Target: DUF2470 domain-containing protein, possibly one domain of it: MPHIFESDVVAAILRHMNVDHADDNFLIARAFATASDLKITDAVMTDLDGHSGVWQITRAGIPEELRVPWPGGPIDERAAVRREIVALYDVACEKLGIEPRPH
Starting nanobody (VHH), numbered sequentially along the chain: QVQLVESGGGSVQAGGSLRLSCAASGSISSFGSKAWFRQAPGKGREGVAVITNGKTYADAVKGRFTISQDNAKNTLYLQMNSLKPEDTAMYYCAASSIKLSTDYGYHEALMVYWGQGTQVTVSS

Folding the sequences together gives this model.
């Protein structure tokens, strides 16, 4: 069973990603979402647990869920969430052929 | 821009052996994760073997298959022994720059580079 983080921890992480790193959400969505001729117009992080992060992405006004596993495997600490999101960002950049920013 | 090319597939009788090769256009040692996947007709693509910090195998092939790499030849290998008809599949080599965990299984979605595949057919 995946680790379930405390609700205030999840809320803080989601706020950080959605306010300060919205471009990263967009890159992750572009890299991991099923291929489509419809452009992704919105990507927000909506949840996370010890196994994966969850984003809601929007195409032509229609939302869909995107669940992406943590590259380092199961986690149970808040600090590990940041590490795994950075890893997902790096994979996303590699898939898209974009040079990642320094961390 | 990174190219992976599989070879060594073919037809073999049950009990036989094959060695698959995956030639990389860049340095194979620079990839944190290197893996073999397979896809049987009408089925999803599944992980077979992976090199990250160590080597991990799917239960169905454990003891029969060996993943290895030769950095000088820039090549990833899959030695397949004691082949069974259920091993019949298209075999793919895959890689990622990031060292992926195998703690809870292979994640096809996290592999970045893929070969086009080589067919392995095992007859009874």
């Amino acid at each position: 069973m995946p680790h379930i983080f405390e609700s205030d921890v999840v809320a803080a992480i989601l706020r950080h990603m959605n306010v300060d790193h919205a471009d990263d959400n967009f890159l992750i969505a572009r890299a991991f979402a099923t291929a489509s001729d419809l452009k992704i117009t919105d990507a927000v992080m909506t949840d996370l647990d010890g196994h994966s992060g969850v984003w809601q992405i929007t195409r032509a006004g229609i939302p869909e869920e995107l669940r992406v596993p943590w590259p380092g495997g199961p986690i149970d600490e808040r600090a590990a969430v940041r590490r795994e999101i950075v890893a997902l960002y790096d994979v996303a950049c590699e898939k898209l052929g974009i040079e990642p920013r320094p961390h | 821009q990174v190219q992976l090319v599989e070879s060594g597939g073919g037809s073999v009788q049950a009990g036989g052996s094959l060695r698959l090769s995956c030639a990389a256009s860049g340095s194979i040692s620079s990839f944190g994760s290197k893996a073999w996947f397979r896809q049987a007709p009408g089925k999803g693509r599944e992980g077979v073997a992976v090199i990250t910090n160590g080597k991990t195998y799917a239960d169905a092939v454990k003891g029969r298959f060996t993943i290895s790499q030769d950095n000088a030849k820039n090549t990833l290998y899959l030695q397949m022994n004691s082949l069974k008809p259920e091993d019949t599949a298209m075999y793919y080599c895959a890689a990622s720059s990031i060292k992926l965990s195998t703690d809870y299984g292979y994640h096809e979605a996290l592999m970045v580079y893929w070969g086009q595949g080589t067919q392995v057919t095992v007859s009874s």
Whether a substitution strengthens, weakens or leaves binding alone was judged by computation, as were all the structures described here; nothing was measured.

### Design 1: A109E, L110M

Problem: Both residues sit in CDR3, the nanobody's third variable loop, as does every position changed below. In the parent, the backbone of Ala109 hydrogen-bonds to target Lys95, at the end of a helix. Leu110 packs against target Phe32, Pro69 and Pro71. What happens when Ala109 becomes Glu and Leu110 becomes Met?

Solution: Predicted binding is weaker, so the parent stays as it is. The model finds no pose it can trust, so the new contacts are unknown. Met is still hydrophobic, but Glu brings both bulk and charge to a spot that held a tiny side chain, which may be the harder change to absorb. The pair cannot settle it.

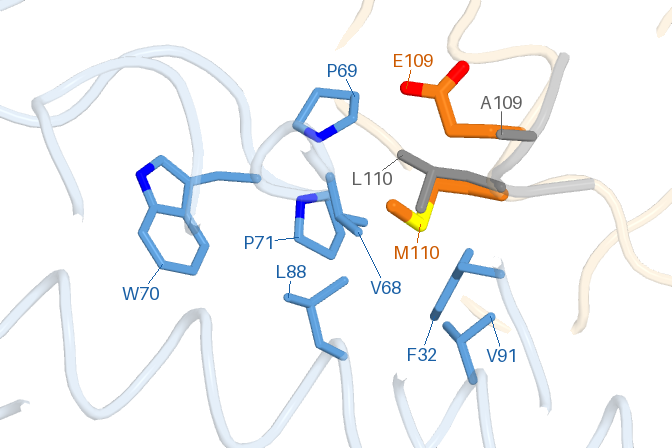
Close-up of L110M and A109E near target residues Phe32, Pro69, Pro71 and Val91, with the old side chains gray, the new ones orange and the target's residues blue. These views use one predicted model apiece and draw its polar contacts as dashes; a bond that most other predictions lack is treated as absent in the text.

### Design 2: S101L, Y104Q

Problem: Ser101 shares a backbone-to-backbone hydrogen bond with target Pro71 and rests on Gly72, in a target loop. Tyr104 has no steady contact with the target. Does a greasy Leu at 101, with a polar Gln at 104, help?

Solution: The two substitutions are predicted to destabilize the complex, and the parent is kept. No reliable pose emerges, so the contacts do not explain the result. One possibility is that Leu is too bulky where the small Ser sat, but the change at 104 could matter as well.

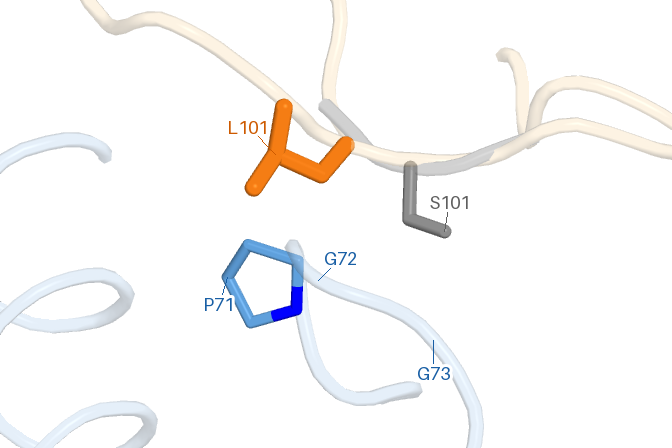
Close-up of S101L near target residues Pro71, Gly72 and Gly73.

### Design 3: I98E, S101G

Problem: Ile98 packs on Val91, on a target helix. Ser101 is as before, bonded through its backbone to Pro71 and resting on Gly72. How does the interface respond to Glu at 98 and Gly at 101?

Solution: Predicted affinity is lower, and the parent does not change. The modelled binding position is uncertain. A likely reason is that Glu sets a charge against hydrophobic Val91, where Ile offered a matching greasy surface. S101G is not tested separately, so its share is unknown.

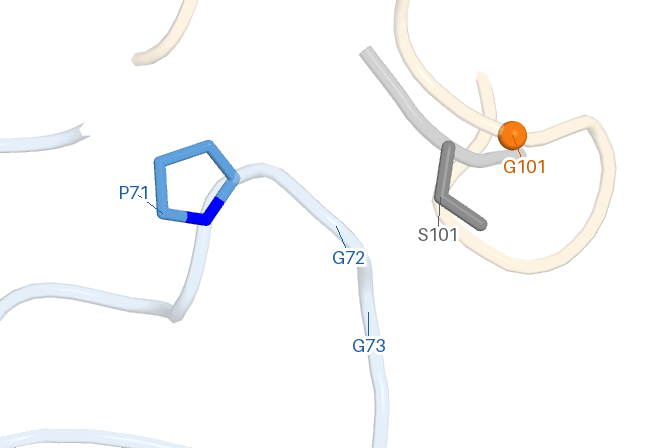
Close-up of S101G, laid onto the earlier design's pose, near target residues Pro71, Gly72 and Gly73.

### Design 4: L100F, M111I

Problem: Leu100 packs on target Pro71, and the backbone of Met111 hydrogen-bonds to Lys95. Both new side chains, Phe and Ile, remain hydrophobic. Do they serve the loop better or worse?

Solution: Predicted binding is stronger, and both substitutions are carried into a new parent. Yet the new residues themselves do little: Phe100 only grazes Pro71, and Ile111 only grazes Lys95. The gains lie elsewhere, with Ile98 now on Pro71, Asp103 on Pro74 and Tyr104 on Pro69, while Ser97 loses a backbone hydrogen bond to Glu94. The benefit may therefore come from a resettled loop, though which substitution drives it is unclear.

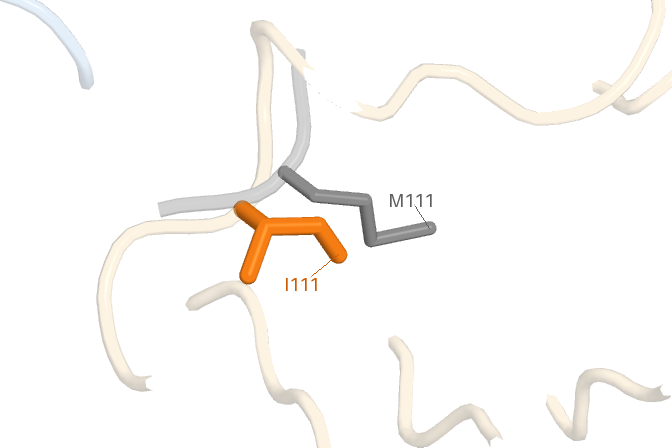
Close-up of M111I; no target residue is close enough to be drawn.

### Design 5: T102L, L110F

Problem: In the new parent, Thr102 has no steady target contact, while Leu110 packs on Phe32, Pro71 and Val91. What follows from Leu at 102 and the larger, aromatic Phe at 110?

Solution: Predicted affinity is much higher, and both substitutions join the parent. Phe110 packs on Phe32, Pro69 and Pro71, and His107 now packs on Phe32 too. Leu102 still touches nothing steadily. The loop pays a price: Ser101 gives up its contacts with Pro71 and Gly72, and Asp103 leaves Pro74. A broad aromatic ring probably suits this hydrophobic patch, although T102L came along with it.

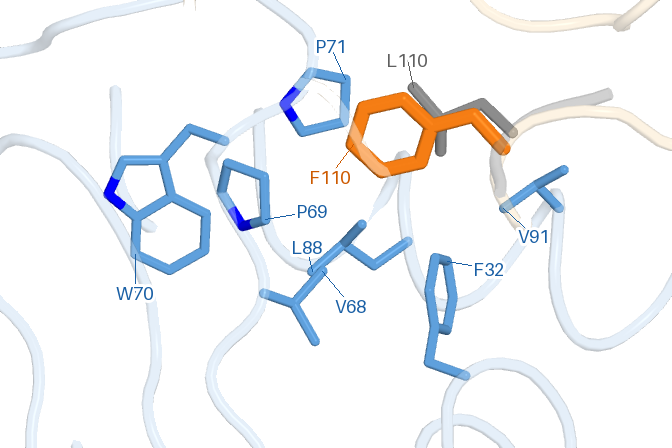
Close-up of L110F near target residues Phe32, Pro69, Pro71, Leu88 and Val91.

### Design 6: G105M, H107W, V112D

Problem: Gly105 lightly touches Pro69 and Trp70. The side chain of His107 hydrogen-bonds to the backbone of Phe32, and also packs on Phe32 and Pro69. Val112 packs on Glu94. Can Met, Trp and Asp take over these places?

Solution: The trio is predicted to destabilize the complex strongly, and the parent stands. No dependable pose is available to show what replaces the old contacts. Asp112 would put a negative charge near the negative Glu94, a plausible source of repulsion, but three changes at once leave the blame shared.

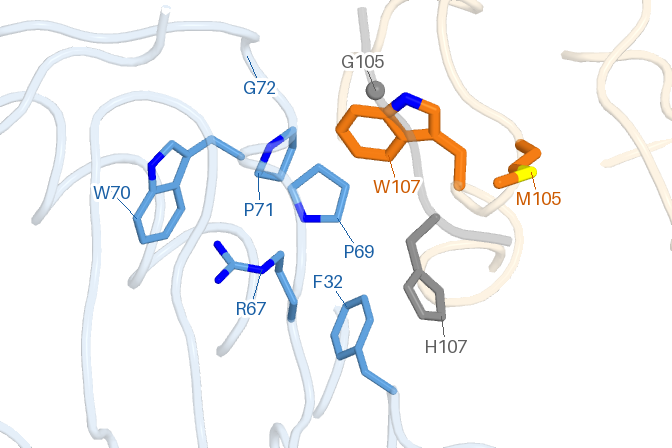
Close-up of H107W and G105M, laid onto the earlier design's pose, near target residues Phe32, Pro69, Trp70 and Pro71.

### Design 7: S97N, A109E, F110D

Problem: Ser97 hydrogen-bonds to Glu94. Ala109 packs on Phe32 and keeps its backbone bond to Lys95. Phe110 packs on Phe32, Pro69 and Pro71. What do Asn, Glu and Asp do in their stead?

Solution: Predicted binding is far weaker, and none of the three is kept. The model cannot place this version with confidence. Asp110 is small and charged where a hydrophobic ring had been, a poor match for Phe32 and the prolines. That is the most natural reading, though the other two substitutions may add to the harm.

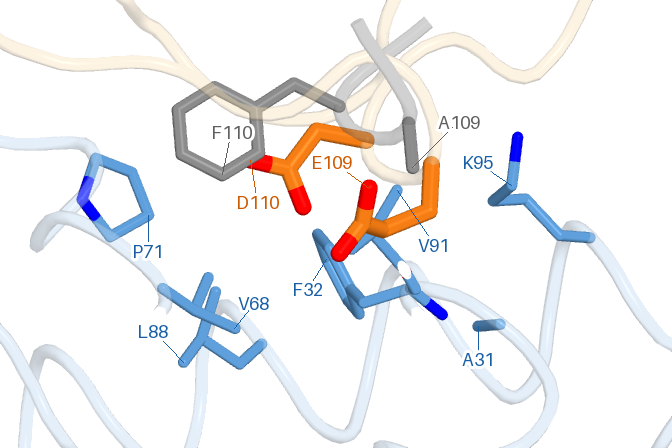
Close-up of F110D and A109E, laid onto the earlier design's pose, near target residues Phe32, Pro71, Val91 and Lys95.

### Design 8: I98L, A109V

Problem: Ile98 packs on Pro71, Ala87 and Val91. Ala109 packs on Phe32 and holds Lys95 through its backbone. Leu and Val are close hydrophobic relatives of the residues they replace. Is that close enough?

Solution: It is not, by this computation: predicted affinity is much lower, and the parent remains. The pose is unclear, so no new contacts can be read. Since neither substitution changes polarity, side-chain size and shape are the likelier issue, at one position or both.

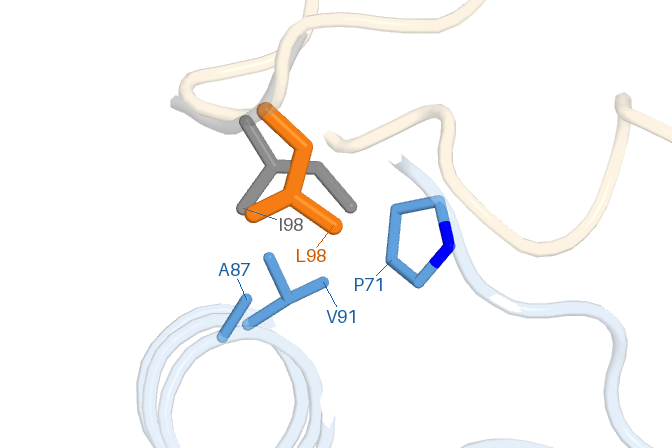
Close-up of I98L near target residues Pro71, Ala87 and Val91.

### Design 9: A109V, F110S

Problem: The same Ala109, against Phe32 and Lys95, again becomes Val. Its neighbor Phe110, seated on Phe32, Pro69 and Pro71, becomes the small, polar Ser. How does the complex fare?

Solution: The pair is predicted to destabilize it by a wide margin, and the parent is unchanged. Again there is no trustworthy pose. Ser has no ring and little hydrophobic surface to offer Phe32 and the prolines, which may account for much of the loss, with A109V possibly contributing.

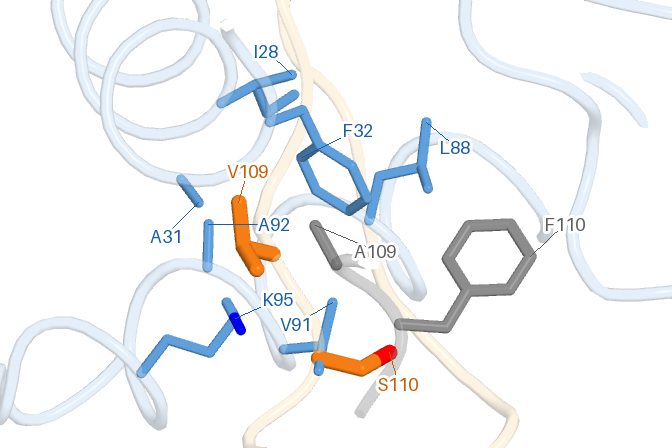
Close-up of F110S and A109V, laid onto the earlier design's pose, near target residues Phe32, Leu88, Val91 and Lys95.

### Design 10: Y106W, A109Q, Y113R

Problem: Tyr106 just reaches Pro69. Ala109 packs on Phe32 and bonds to Lys95 through its backbone. Tyr113 hydrogen-bonds to Glu94. What becomes of the interface with Trp, Gln and a positively charged Arg?

Solution: Predicted binding is far weaker, so the parent is retained, even though several contacts look good. Arg113 forms a salt bridge with Glu94. Gln109 keeps the bond to Lys95 and packs on Phe32 and Pro69. Ser101 regains Pro71 and Gly72, and Asp103 regains Pro74. Against this, Trp106 has no steady contact, His107 no longer packs on Phe32, and Ile111 loses its backbone bond to Lys95. The lost hydrophobic packing by His107 may outweigh the added charge pairing, but this is only an inference.

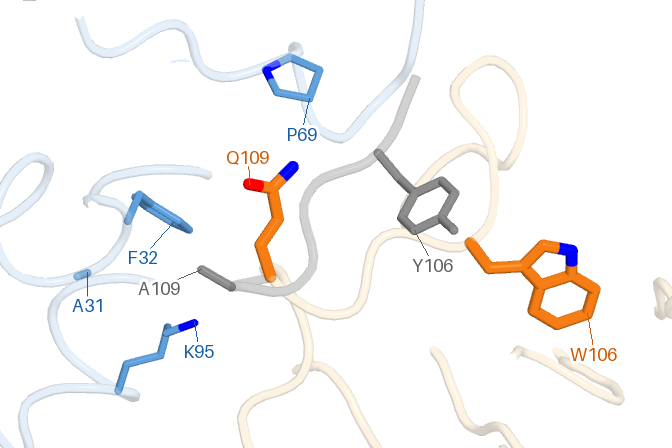
Close-up of A109Q and Y106W near target residues Ala31, Phe32, Pro69 and Lys95.

### Design 11: S96H, H107N, I111F

Problem: Ser96 brushes Val91. His107 uses its side chain to bond to the backbone of Phe32 and packs on Phe32 and Pro69. Ile111 bonds to Lys95 through its backbone. Do His, Asn and Phe preserve this arrangement?

Solution: Predicted affinity is much lower, and the parent holds. The computed pose is too uncertain to show new contacts. Asn can still form hydrogen bonds but lacks the ring of His, so weaker packing on Phe32 and Pro69 is one possible cause. The other two substitutions cannot be ruled out.

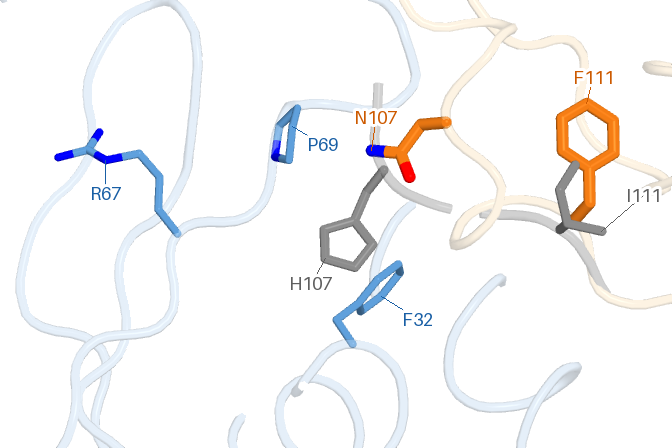
Close-up of H107N and I111F near target residues Phe32, Arg67 and Pro69.

### Design 12: Y104R, F110L, V112R

Problem: Tyr104 now packs on Gly73 and Pro74, in a target loop. Phe110 covers Phe32, Pro69 and Pro71, and Val112 packs on Glu94. What if 104 and 112 both become Arg, while 110 returns to Leu?

Solution: These substitutions are predicted to destabilize the complex severely, and the parent carries on. No firm pose supports a contact-by-contact account. Arg112 has the right charge to attract Glu94, yet that does not rescue the design. Losing two aromatic rings, at 104 and 110, is a reasonable suspect.

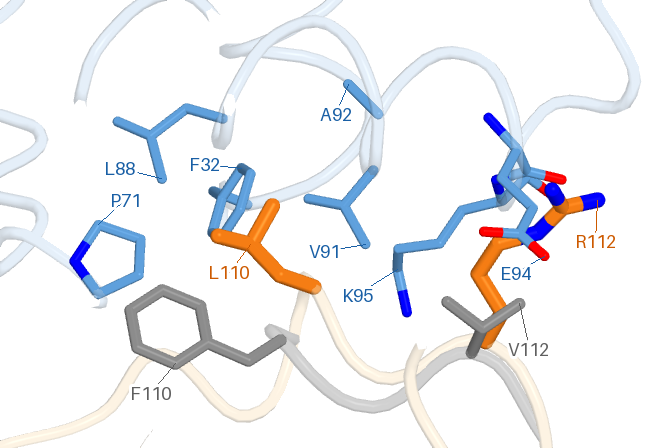
Close-up of F110L and V112R, laid onto the earlier design's pose, near target residues Phe32, Pro71, Glu94 and Lys95.

### Design 13: G105A, F110L

Problem: Gly105 makes light contact with Pro69 and Trp70, and Phe110 packs on Phe32, Pro69 and Pro71. Here Leu at 110 is paired with only a small change, Ala at 105. Is the ring at 110 still missed?

Solution: Predicted binding is far weaker, and the parent is not replaced. Leu110 still packs on Phe32 and Pro71 but no longer on Pro69, while Ala105 only skims Pro69. The smaller, non-aromatic Leu probably covers the patch less well. G105A is a modest change, but it is not cleared of blame.

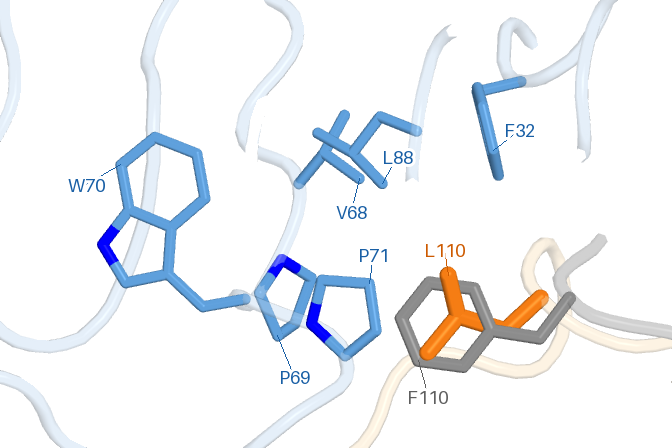
Close-up of F110L near target residues Phe32, Pro69, Trp70, Pro71 and Leu88.

### Design 14: S97L, Y104F, G105R

Problem: Ser97 hydrogen-bonds to Glu94, Tyr104 packs on Gly73 and Pro74, and Gly105 lightly meets Pro69 and Trp70. How do Leu, Phe and Arg perform in these places?

Solution: Predicted affinity drops a long way, leaving the parent in place. Leu97 packs on Glu94 without the hydrogen bond, and neither Phe104 nor Arg105 has a steady contact. Leu cannot offer the polar group that Ser has for a charged partner, which may be part of the reason. The effects of the three are not separated.

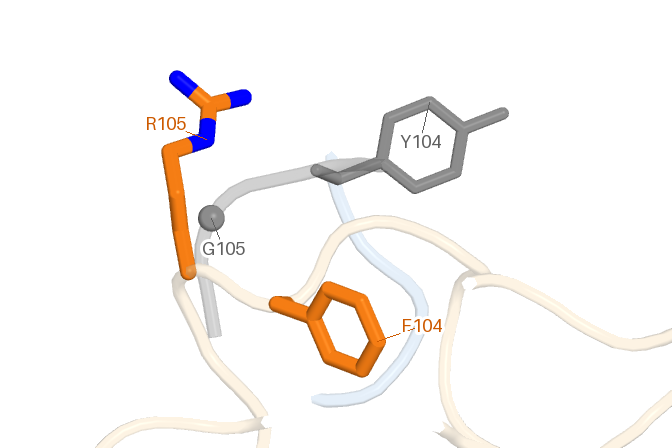
Close-up of Y104F and G105R, with the old binder laid onto the new pose; no target residue is close enough to be drawn.

### Design 15: I98M, I111Q

Problem: Ile98 packs on Pro71, Ala87 and Val91, and Ile111 bonds to Lys95 through its backbone. Can a flexible Met and a polar Gln stand in?

Solution: The two are predicted to destabilize the complex greatly, so the parent is kept. With no settled pose, the contacts offer no explanation. Met is as greasy as its predecessor but longer and unbranched, so it may fill the space beside Val91 less neatly. Gln111 may also be at fault.

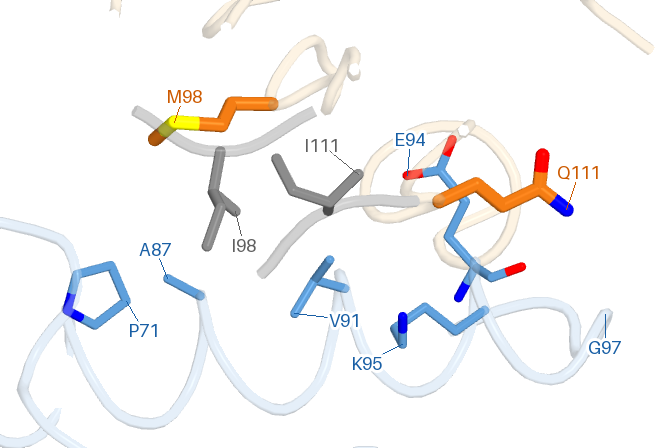
Close-up of I98M and I111Q, laid onto the earlier design's pose, near target residues Pro71, Ala87, Val91 and Lys95.

### Design 16: S97D, Y104T

Problem: Ser97 hydrogen-bonds to Glu94, and Tyr104 packs on Gly73 and Pro74. What is the effect of a negatively charged Asp at 97 and a small Thr at 104?

Solution: Predicted binding is far weaker, and the parent survives. The model gives no clear pose. Asp97 would face Glu94 with a like charge, so repulsion is a sensible guess, while Thr104 also gives up an aromatic ring. The two effects cannot be told apart.

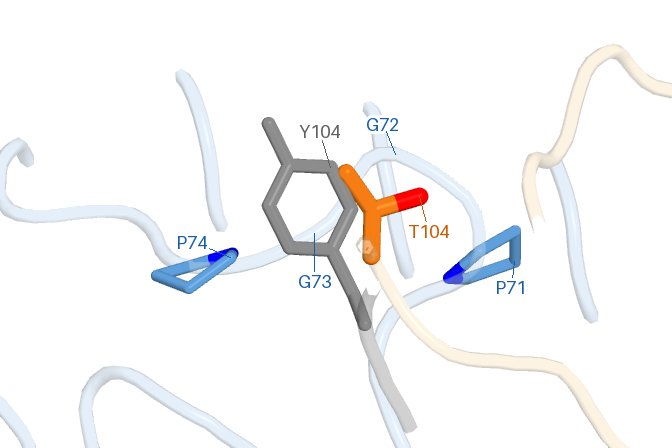
Close-up of Y104T, laid onto the earlier design's pose, near target residues Pro71, Gly72, Gly73 and Pro74.

### Design 17: G105P, A109G, Y113F

Problem: Gly105 barely meets Pro69 and Trp70. Ala109 packs on Phe32 and bonds to Lys95 through its backbone. Tyr113 hydrogen-bonds to Glu94. What do Pro, Gly and Phe change?

Solution: Predicted affinity is higher, and all three enter the parent. Pro105 now packs on Pro69. Gly109 keeps the backbone bond to Lys95 but not the packing on Phe32. Phe113, without the hydroxyl of Tyr, only grazes Glu94, and Ile111 loses its bond to Lys95. The added hydrophobic surface of Pro105 may outweigh these losses, though the three are not tested apart.

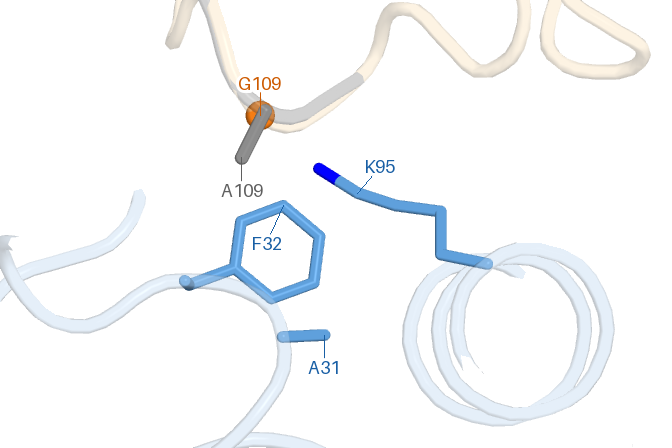
Close-up of A109G near target residues Ala31, Phe32 and Lys95.

### The final design and what this target wants

The last parent is the overall best, and its predicted binding is far stronger than that of the starting nanobody. It carries L100F, T102L, G105P, A109G, L110F, M111I and Y113F.
Final design: QVQLVESGGGSVQAGGSLRLSCAASGSISSFGSKAWFRQAPGKGREGVAVITNGKTYADAVKGRFTISQDNAKNTLYLQMNSLKPEDTAMYYCAASSIKFSLDYPYHEGFIVFWGQGTQVTVSS

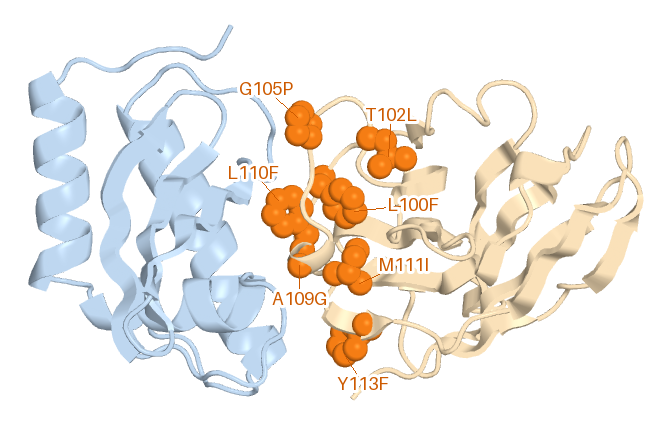
The whole final complex, with the target pale blue, the binder pale orange and the side chains that differ from the start shown as orange spheres.

The predictions favor a CDR3 that lays hydrophobic side chains over target Phe32, Pro69 and Pro71. Position 110 is the center of this, and Phe is the best choice seen: Leu, Ser and Asp all fare far worse there, though always alongside other changes. Position 98 favors Ile, since Leu, Met and Glu each appear only in weaker designs. His at 107 both bonds to the backbone of Phe32 and packs on it, and neither Trp nor Asn appears in a design that matches it. Pro at 105 adds cover on Pro69, and Tyr at 104 reaches Gly73 and Pro74.

Around Glu94 and Lys95, the needs are different. Ser at 97 supplies a hydrogen bond to Glu94, and Asn, Asp and Leu are no improvement in the combinations tried. Val at 112 packs on both target residues, and designs with Asp or Arg there do poorly. Position 109 seems to need a small residue, Ala or Gly, whose backbone bonds to Lys95; designs with Val, Gln or Glu all lose ground.

The predictions advise against placing charge on the hydrophobic patch, adding bulk at 109, or relying on a new salt bridge to Glu94 to make up for other losses. Because every design combines substitutions, these remain leanings for each position, not proven rules.